# Reshaping a minibinder for an integrase SAM-like domain

A lone cysteine sits on a helix at the binding site, among arginines and aromatic rings, with a lysine-rich loop across the site. The target is the integrase SAM-like N-terminal domain-containing protein of Iocasia fonsfrigidae, and the binder has 90 residues.

Target: MWFMTVFKEKMIQDMKLRNFSSRTQVCYLRHIEHFENFFDSDADSLNSDHIREFLAHAIDVRNLSTGYVNQAYSALRFFFESTLDQHWDIKYIPKVKKQKKLPVILSKKEIQAIFDRVNNLKHKGY

Starting binder: MTHLELIQRFREENNLTEEEEDYFEDLLDMLEADEDGDPGFFISLDDFEDLEELIDFVQDNFQNYLGPDDEDGLEFLQRFVRFFRRFVNQ

Folding the sequences together gives this model.
Amino acid sequence: MWFMTVFKEKMIQDMKLRNFSSRTQVCYLRHIEHFENFFDSDADSLNSDHIREFLAHAIDVRNLSTGYVNQAYSALRFFFESTLDQHWDIKYIPKVKKQKKLPVILSKKEIQAIFDRVNNLKHKGY
Amino acid sequence: MTHLELIQRFREENNLTEEEEDYFEDLLDMLEADEDGDPGFFISLDDFEDLEELIDFVQDNFQNYLGPDDEDGLEFLQRFVRFFRRFVNQ
Repeated sequence: MWFMTVFKEKMIQDMKLRNFSSRTQVCYLRHIEHFENFFDSDADSLNSDHIREFLAHAIDVRNLSTGYVNQAYSALRFFFESTLDQHWDIKYIPKVKKQKKLPVILSKKEIQAIFDRVNNLKHKGY
Repeated sequence: MTHLELIQRFREENNLTEEEEDYFEDLLDMLEADEDGDPGFFISLDDFEDLEELIDFVQDNFQNYLGPDDEDGLEFLQRFVRFFRRFVNQ
């Protein structure tokens, strides 16, 4: 708490005033911390060029999932647009999209992930 | 009924347009964010204690993703939230 910048404290207040869930608040703060760590700088000193570089690196170099990157996008947009009161240029910082494919029910990955969570204690042999 | 089963039921019962399928896929991706970017932190359907917590997370996170000017996306979000809230009170 006492190590936070004024703007991260403001972000927390902004999220509370909007009644964001605890999970959303934790998620957003971690994404801001990752952004700051990537540039070794406080987020309020960074700009849209840094945002583009961070998101592009997550996609192109780290090959992170679209879901993870879109959560980072959401957290950054909230911080810059709501907390810093800066313009968010959607044309300059576009949303990340998957290749379009409509599964019949769910993808095999989604089904397997749910199955694995139901059996999170893997004590049974094969 | 599990959270996943309700999500699949939403898709099956609501005859989503092609544009609504795009919003739905983005929403689902946010619910399956794995820990590749942050070892020790991920989002999964099983981590939500109840349906109200899931609804709150989706509403907050996806609303911020869409932004205030995406009227069609915000309308889709409200349709999703309204469907799931039917089951909170059952």

Nothing here is measured: the structures are modelled, and every effect on binding is a judgment drawn from a computed interface. Each step makes its swaps in the binder and is compared with the running best.

## M to F at position 30, G to E at position 40

Q: What do a ring in helix 2 and an acid in a loop bring?

A: The pair is expected to enhance affinity and becomes the running best. F30 keeps methionine's packing on target N70 and Q71. Where glycine had no steady contact, E40 forms a salt bridge with target R30. Charge pairing may help, though neither swap is isolated.

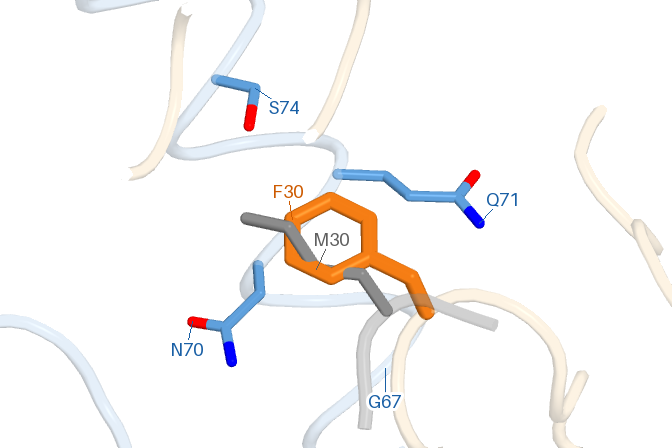
M to F at position 30 by target N70 and Q71, with the old side chain gray, the new orange and target residues blue. Here and below, any dashes link polar atoms that lie close in one sampled model; the text goes by what most predictions agree on, which may be fewer bonds.

## F to L at position 48, D to H at position 70

Q: How do two loops respond to giving up a ring and a charge?

A: This is predicted to be damaging. L48 loses phenylalanine's packing on target R23, H70 trades a salt bridge to target K95 for a hydrogen bond, and the binder shifts. Both basic residues probably suit their old partners better.

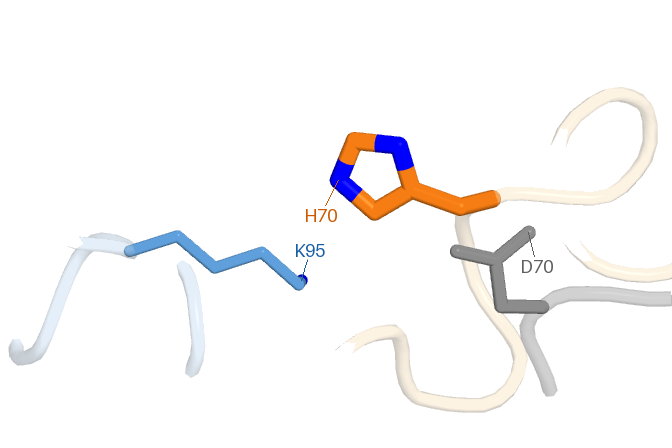
D to H at position 70, with target K95.

## F to L at position 57, N to V at position 61

Q: What about aliphatic side chains in helix 3?

A: They are expected to reduce affinity. Position 57 moves from target R23 to T24. V61 still packs on target Y28 but cannot make asparagine's hydrogen bond to T24. The binder shifts, and its E53 loses a salt bridge to target R23, which may add to the cost.

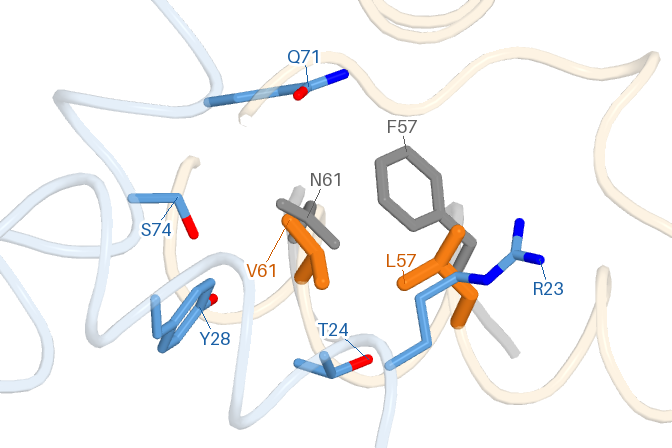
F to L at position 57 and N to V at position 61, near target R23, T24 and Y28.

## D to A at position 34, Y to E at position 65

Q: What happens when a loop loses an acid and helix 3 gains one?

A: The step is predicted to be severely damaging, leaving no reliable placement of the binder. Previously D34 lay against target S65, and Y65 against target N70, Y73 and K95. Glutamate probably cannot replace that broad ring, but either swap could be responsible.

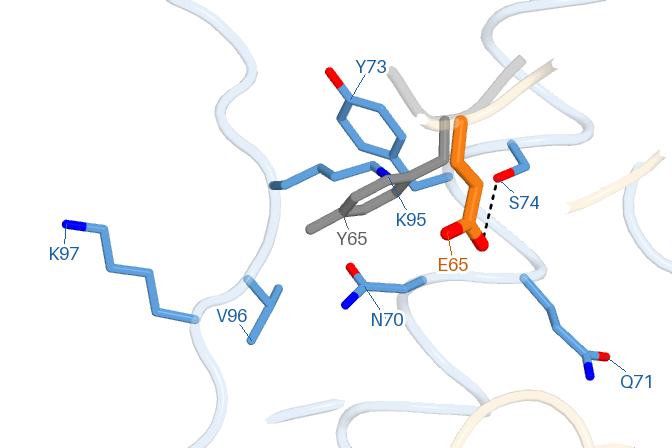
Y to E at position 65, near target N70, Y73 and K95.

## L to F at position 4, G to A at position 67

Q: What follows from added bulk in helix 1 and the loop after helix 3?

A: Affinity is expected to fall. Position 4 has no steady contact either way, and A67, like glycine, only grazes the target. Neighbouring binder L66 loses its backbone hydrogen bond to target K95, perhaps because alanine restricts the loop.

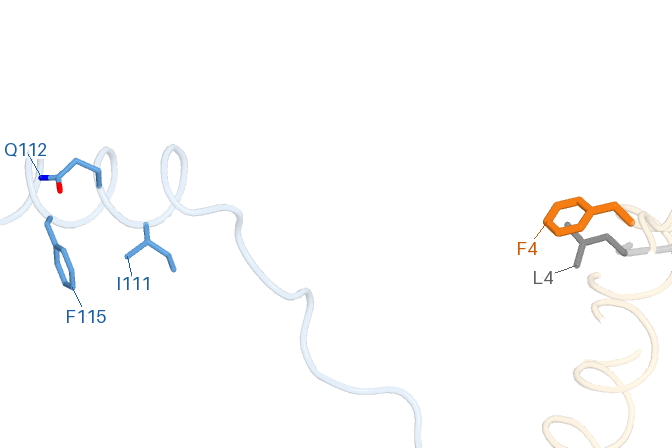
L to F at position 4, with target I111, Q112 and F115.

## E to W at position 32, D to H at position 60

Q: How do rings compare with acids in a loop and helix 3?

A: The prediction is that they are damaging. W32 gives up a salt bridge to target K98 and gains nothing steady. H60 still packs on target F20 and reaches the R18 backbone, but loses aspartate's hydrogen bonds to target S21 and T24. A short carboxylate seems better suited to this helix start.

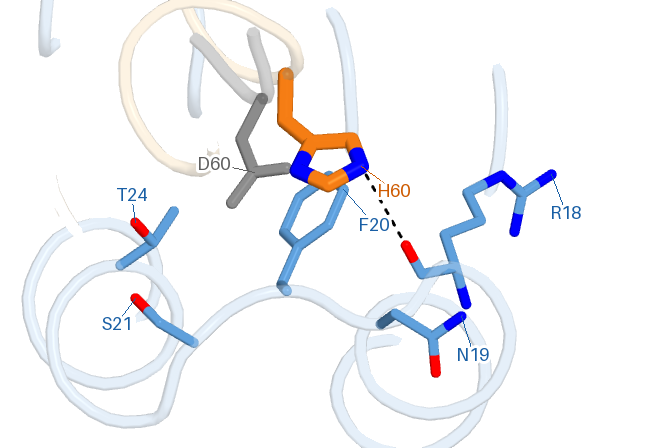
D to H at position 60, near target F20, S21 and T24.

## D to R at position 26, F to H at position 41

Q: What comes of a charge reversal in helix 2 and a polar ring in a loop?

A: Together they are expected to reduce affinity. R26 loses the salt bridge to target K97, which may now repel it. H41 keeps packing on target R30, H34 and Y68 and adds hydrogen bonds, though it leaves the cysteine, C27.

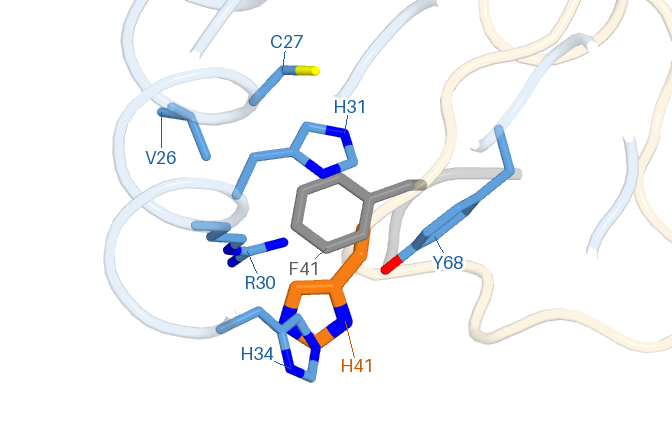
F to H at position 41, near target R30, H34 and Y68.

## D to Y at position 26, D to S at position 29

Q: And with neutral residues at both these helix 2 positions?

A: Expected affinity drops sharply, and the binding arrangement becomes uncertain. The aspartates had paired with target K97 and K98. Hydroxyl groups presumably cannot match their attraction to the lysine-rich loop.

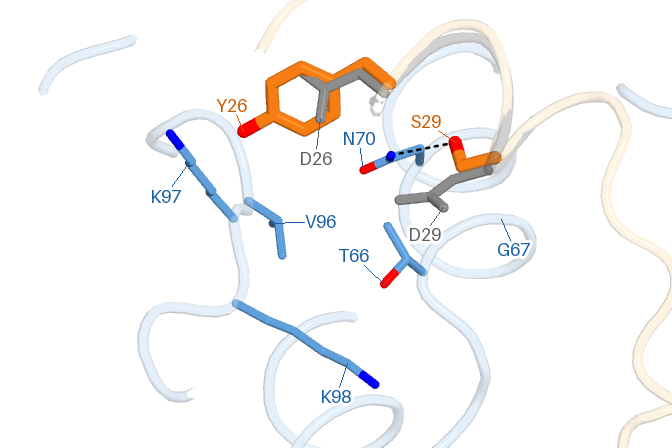
D to Y at position 26 and D to S at position 29, near target K97 and K98.

## Q to L at position 8, A to I at position 33

Q: What does more hydrophobicity do in helix 1 and the loop after helix 2?

A: It is predicted to be highly damaging, with no dependable docking. Q8 had no steady contact and A33 only brushed target S65, so lost contacts explain little. Branched isoleucine might crowd the loop.

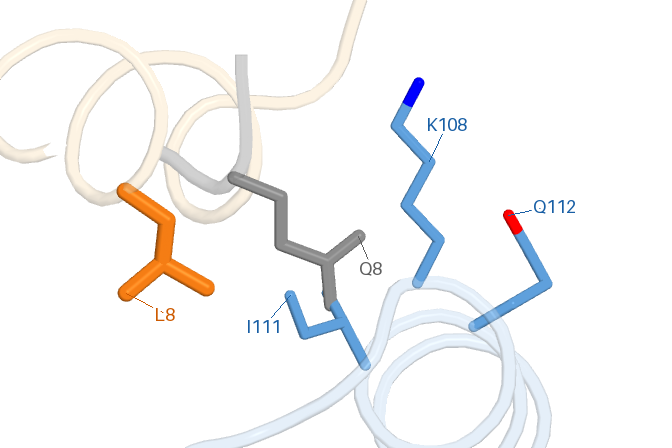
Q to L at position 8, with target K108, I111 and Q112.

## D to F at position 26, E to R at position 53

Q: How does the binder fare with a ring in helix 2 and a base in helix 3?

A: These swaps are expected to reduce affinity greatly, and its position is unresolved. They remove the acids that paired with target K97 and R23. R53 also brings positive charge toward that arginine, a likely mismatch.

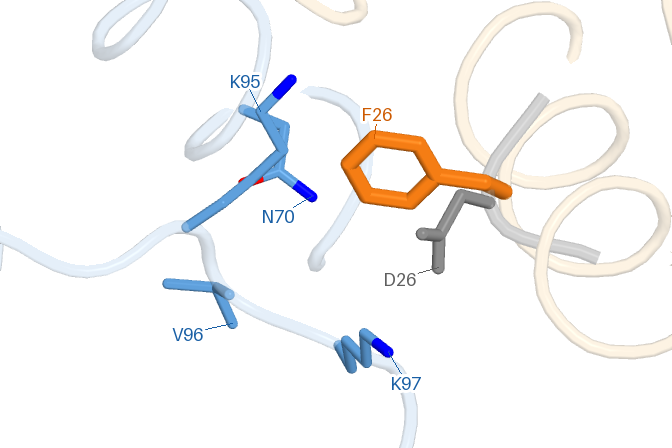
D to F at position 26, near target K95 and K97.

## L to I at position 31, D to P at position 46

Q: What do altered branching in helix 2 and a loop proline change?

A: Both together are predicted to be tolerated, without displacing the running best. Neither position has a steady target contact before or after. Hydrogen bonds to target T24 and K95 disappear elsewhere, at no evident cost.

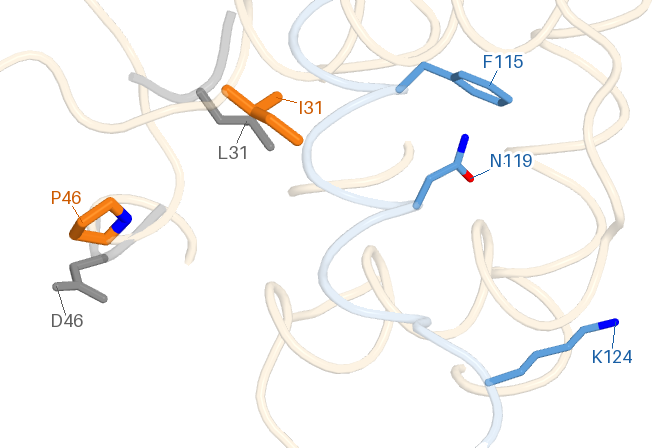
L to I at position 31 and D to P at position 46, with target F115, N119 and K124.

## A to I at position 33, E to M at position 35

Q: How does isoleucine behave with a different partner in the same loop?

A: The predicted damage is large, and no trustworthy complex emerges. E35 had no steady contact, and A33 merely skimmed target S65. Isoleucine is shared with the earlier position 33 step, which suggests, without proving, a need for something small.

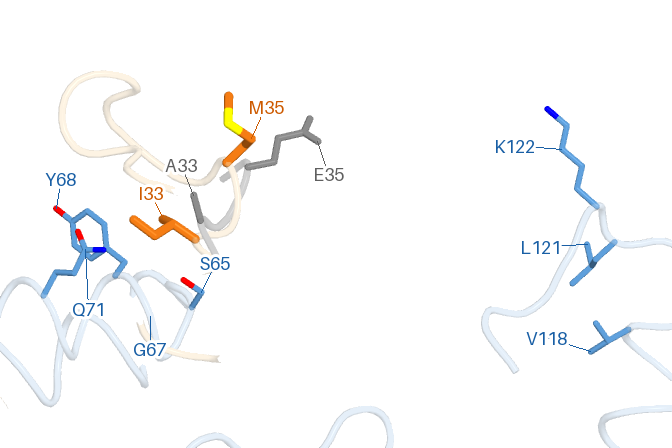
A to I at position 33 and E to M at position 35, with target S65, Y68 and K122.

## D to W at position 38, F to R at position 41

Q: What do a large ring and a positive charge do in this loop?

A: The model expects reduced affinity. As the binder shifts, position 38 trades a hydrogen bond with target H34 for packing on target L64. R41 loses phenylalanine's broad packing and only grazes target R30, whose like charge may push it away.

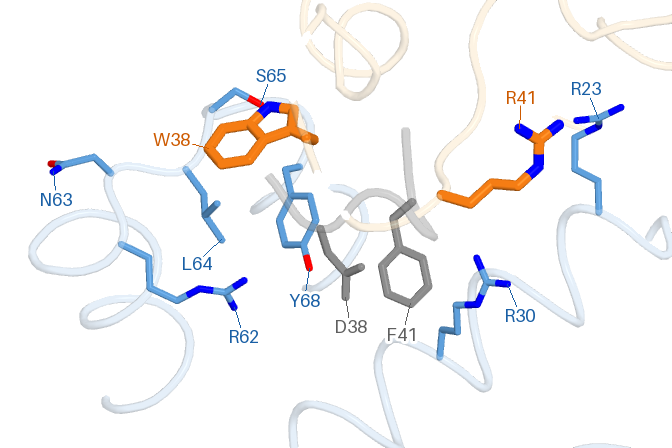
D to W at position 38 and F to R at position 41, near target R30, L64 and Y68.

## D to I at position 29, D to S at position 60

Q: What if helices 2 and 3 each give up an aspartate?

A: That is predicted to be very damaging, and the placement is in doubt. D29 had paired with target K98, and D60 had hydrogen-bonded to target S21 and T24. Removing carboxylates from widely separated patches may loosen both.

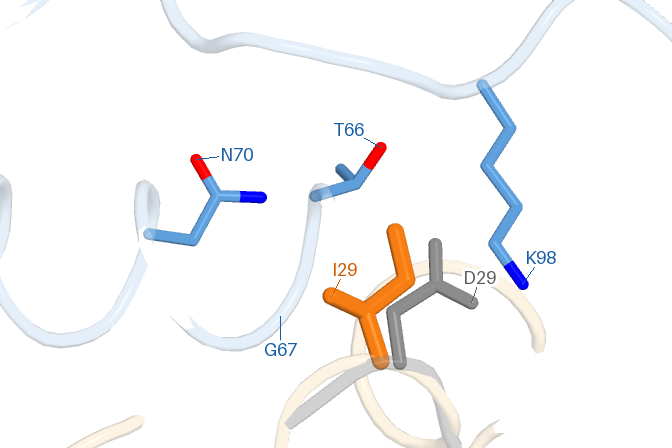
D to I at position 29, overlaid on the earlier design's pose, near target G67 and K98.

## F to Q at position 41, D to E at position 47

Q: What about an amide and a longer acid in the loop?

A: Expected affinity is about unchanged, so the running best stays. Q41 packs less widely than phenylalanine but hydrogen-bonds to target H31 and Y68. Position 47 exchanges a backbone hydrogen bond for a salt bridge with target R23. Gains and losses may cancel.

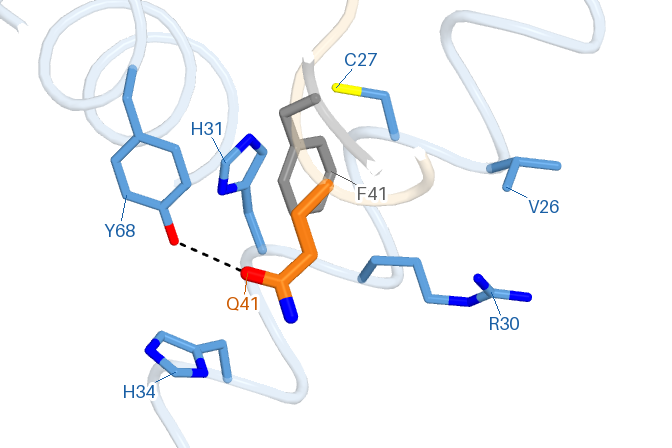
F to Q at position 41, near target H31 and Y68.

## R to Q at position 11, E to V at position 35

Q: What follows from removing charges in helix 1 and a loop?

A: The step is predicted to be tolerated, and is not carried forward. Neither position holds a steady contact in either form. Since position 35 accepts a hydrophobic residue here, isoleucine 33 looks the likelier cause of the earlier loss.

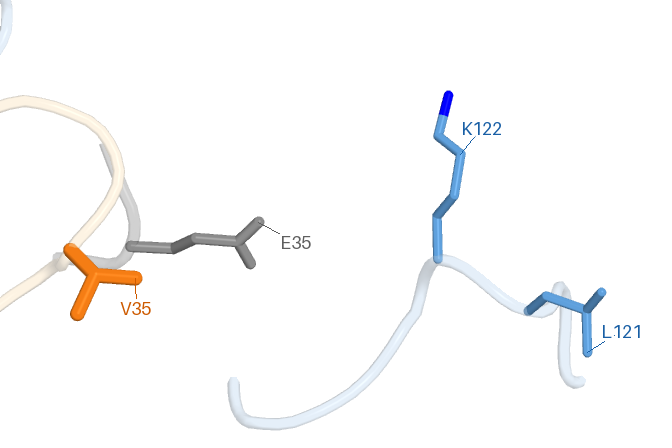
E to V at position 35, with target L121 and K122.

## I to D at position 43, N to T at position 61

Q: What do a new loop acid and a threonine in helix 3 do?

A: They are expected to enhance affinity greatly, giving a new running best. Isoleucine only brushed target Q71, whereas D43 makes a backbone hydrogen bond to it and a salt bridge to target R23. T61 packs on target T24, replacing a hydrogen bond, and stays on Y28.

The binder shifts, bringing its F42 onto target G67 and Y68 while its E40 loses the salt bridge to target R30. The new charge pair is a plausible driver, but the swaps cannot be separated.

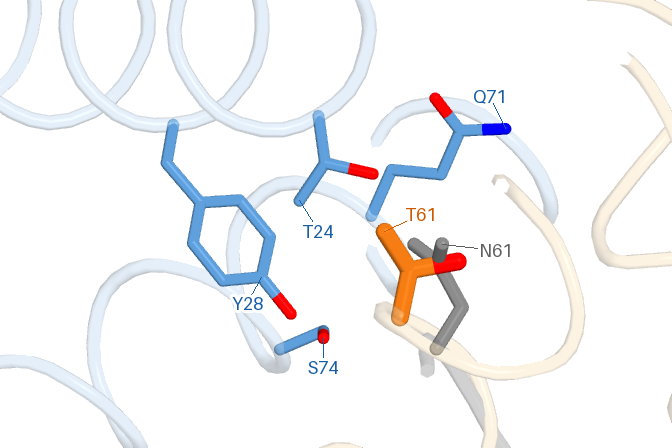
N to T at position 61, near target T24, Y28 and S74.

## D to Q at position 22, D to L at position 34

Q: What happens when helix 2 and the following loop each lose a charge?

A: A steep fall in affinity is expected. Q22 loses a salt bridge to target K100, and L34 loses aspartate's packing and hydrogen bond at target S65. The binder shifts. As with alanine at 34, the missing polar group may matter.

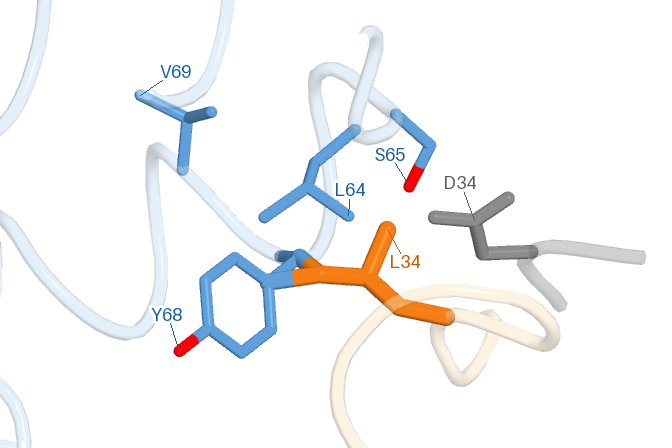
D to L at position 34, near target S65 and Y68.

## F to E at position 41, F to M at position 84

Q: What results from replacing rings in the loop and helix 4?

A: The pair is predicted to be advantageous and becomes the running best. E41 gives up packing on target H34 and Y68 but stays against R30, making a backbone hydrogen bond to it. Its charge may suit that arginine, although no salt bridge appears. Position 84 has no steady contact either way. Binder D38 takes over from D34 in hydrogen-bonding to target S65.

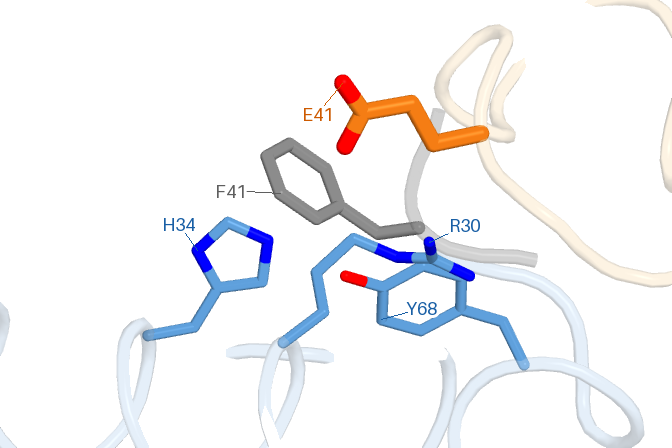
F to E at position 41, with target R30, H34 and Y68.

## What the target wants

The best design carries F30, E40, E41, D43, T61 and M84. It has a confidently modelled interface and is predicted to bind far better than the start.

Final binder: MTHLELIQRFREENNLTEEEEDYFEDLLDFLEADEDGDPEEFDSLDDFEDLEELIDFVQDTFQNYLGPDDEDGLEFLQRFVRFMRRFVNQ

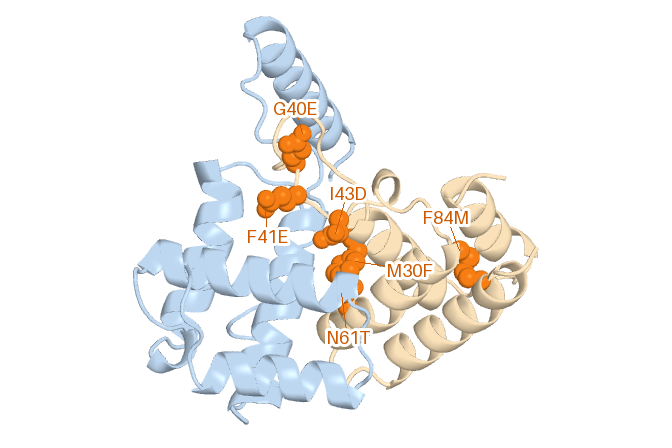
The final complex, with the target pale blue, the binder pale orange and changed side chains as orange spheres.

The predictions favor acids facing the target's basic residues: binder D26 at K97, D29 and E32 near K98, D70 at K95, E53 at R23, and D43 between R23 and R30. They also favor short polar groups, with binder D34 and D38 at target S65 and D60 at target S21 and T24.

Aromatic binder residues supply much of the modelled packing: F30 on target N70 and Q71, F42 on Y68, F48 and F57 on R23, and Y65 on Y73 and K95. Compact T61 fits against target T24 and Y28, while position 41 needs no ring and accepts an acid.

The predictions disfavor positive charge at binder positions 26, 41 and 53, isoleucine at 33, and removing the acids at 26, 29, 34 and 60. Because every swap came with a partner, each single-position preference remains an inference.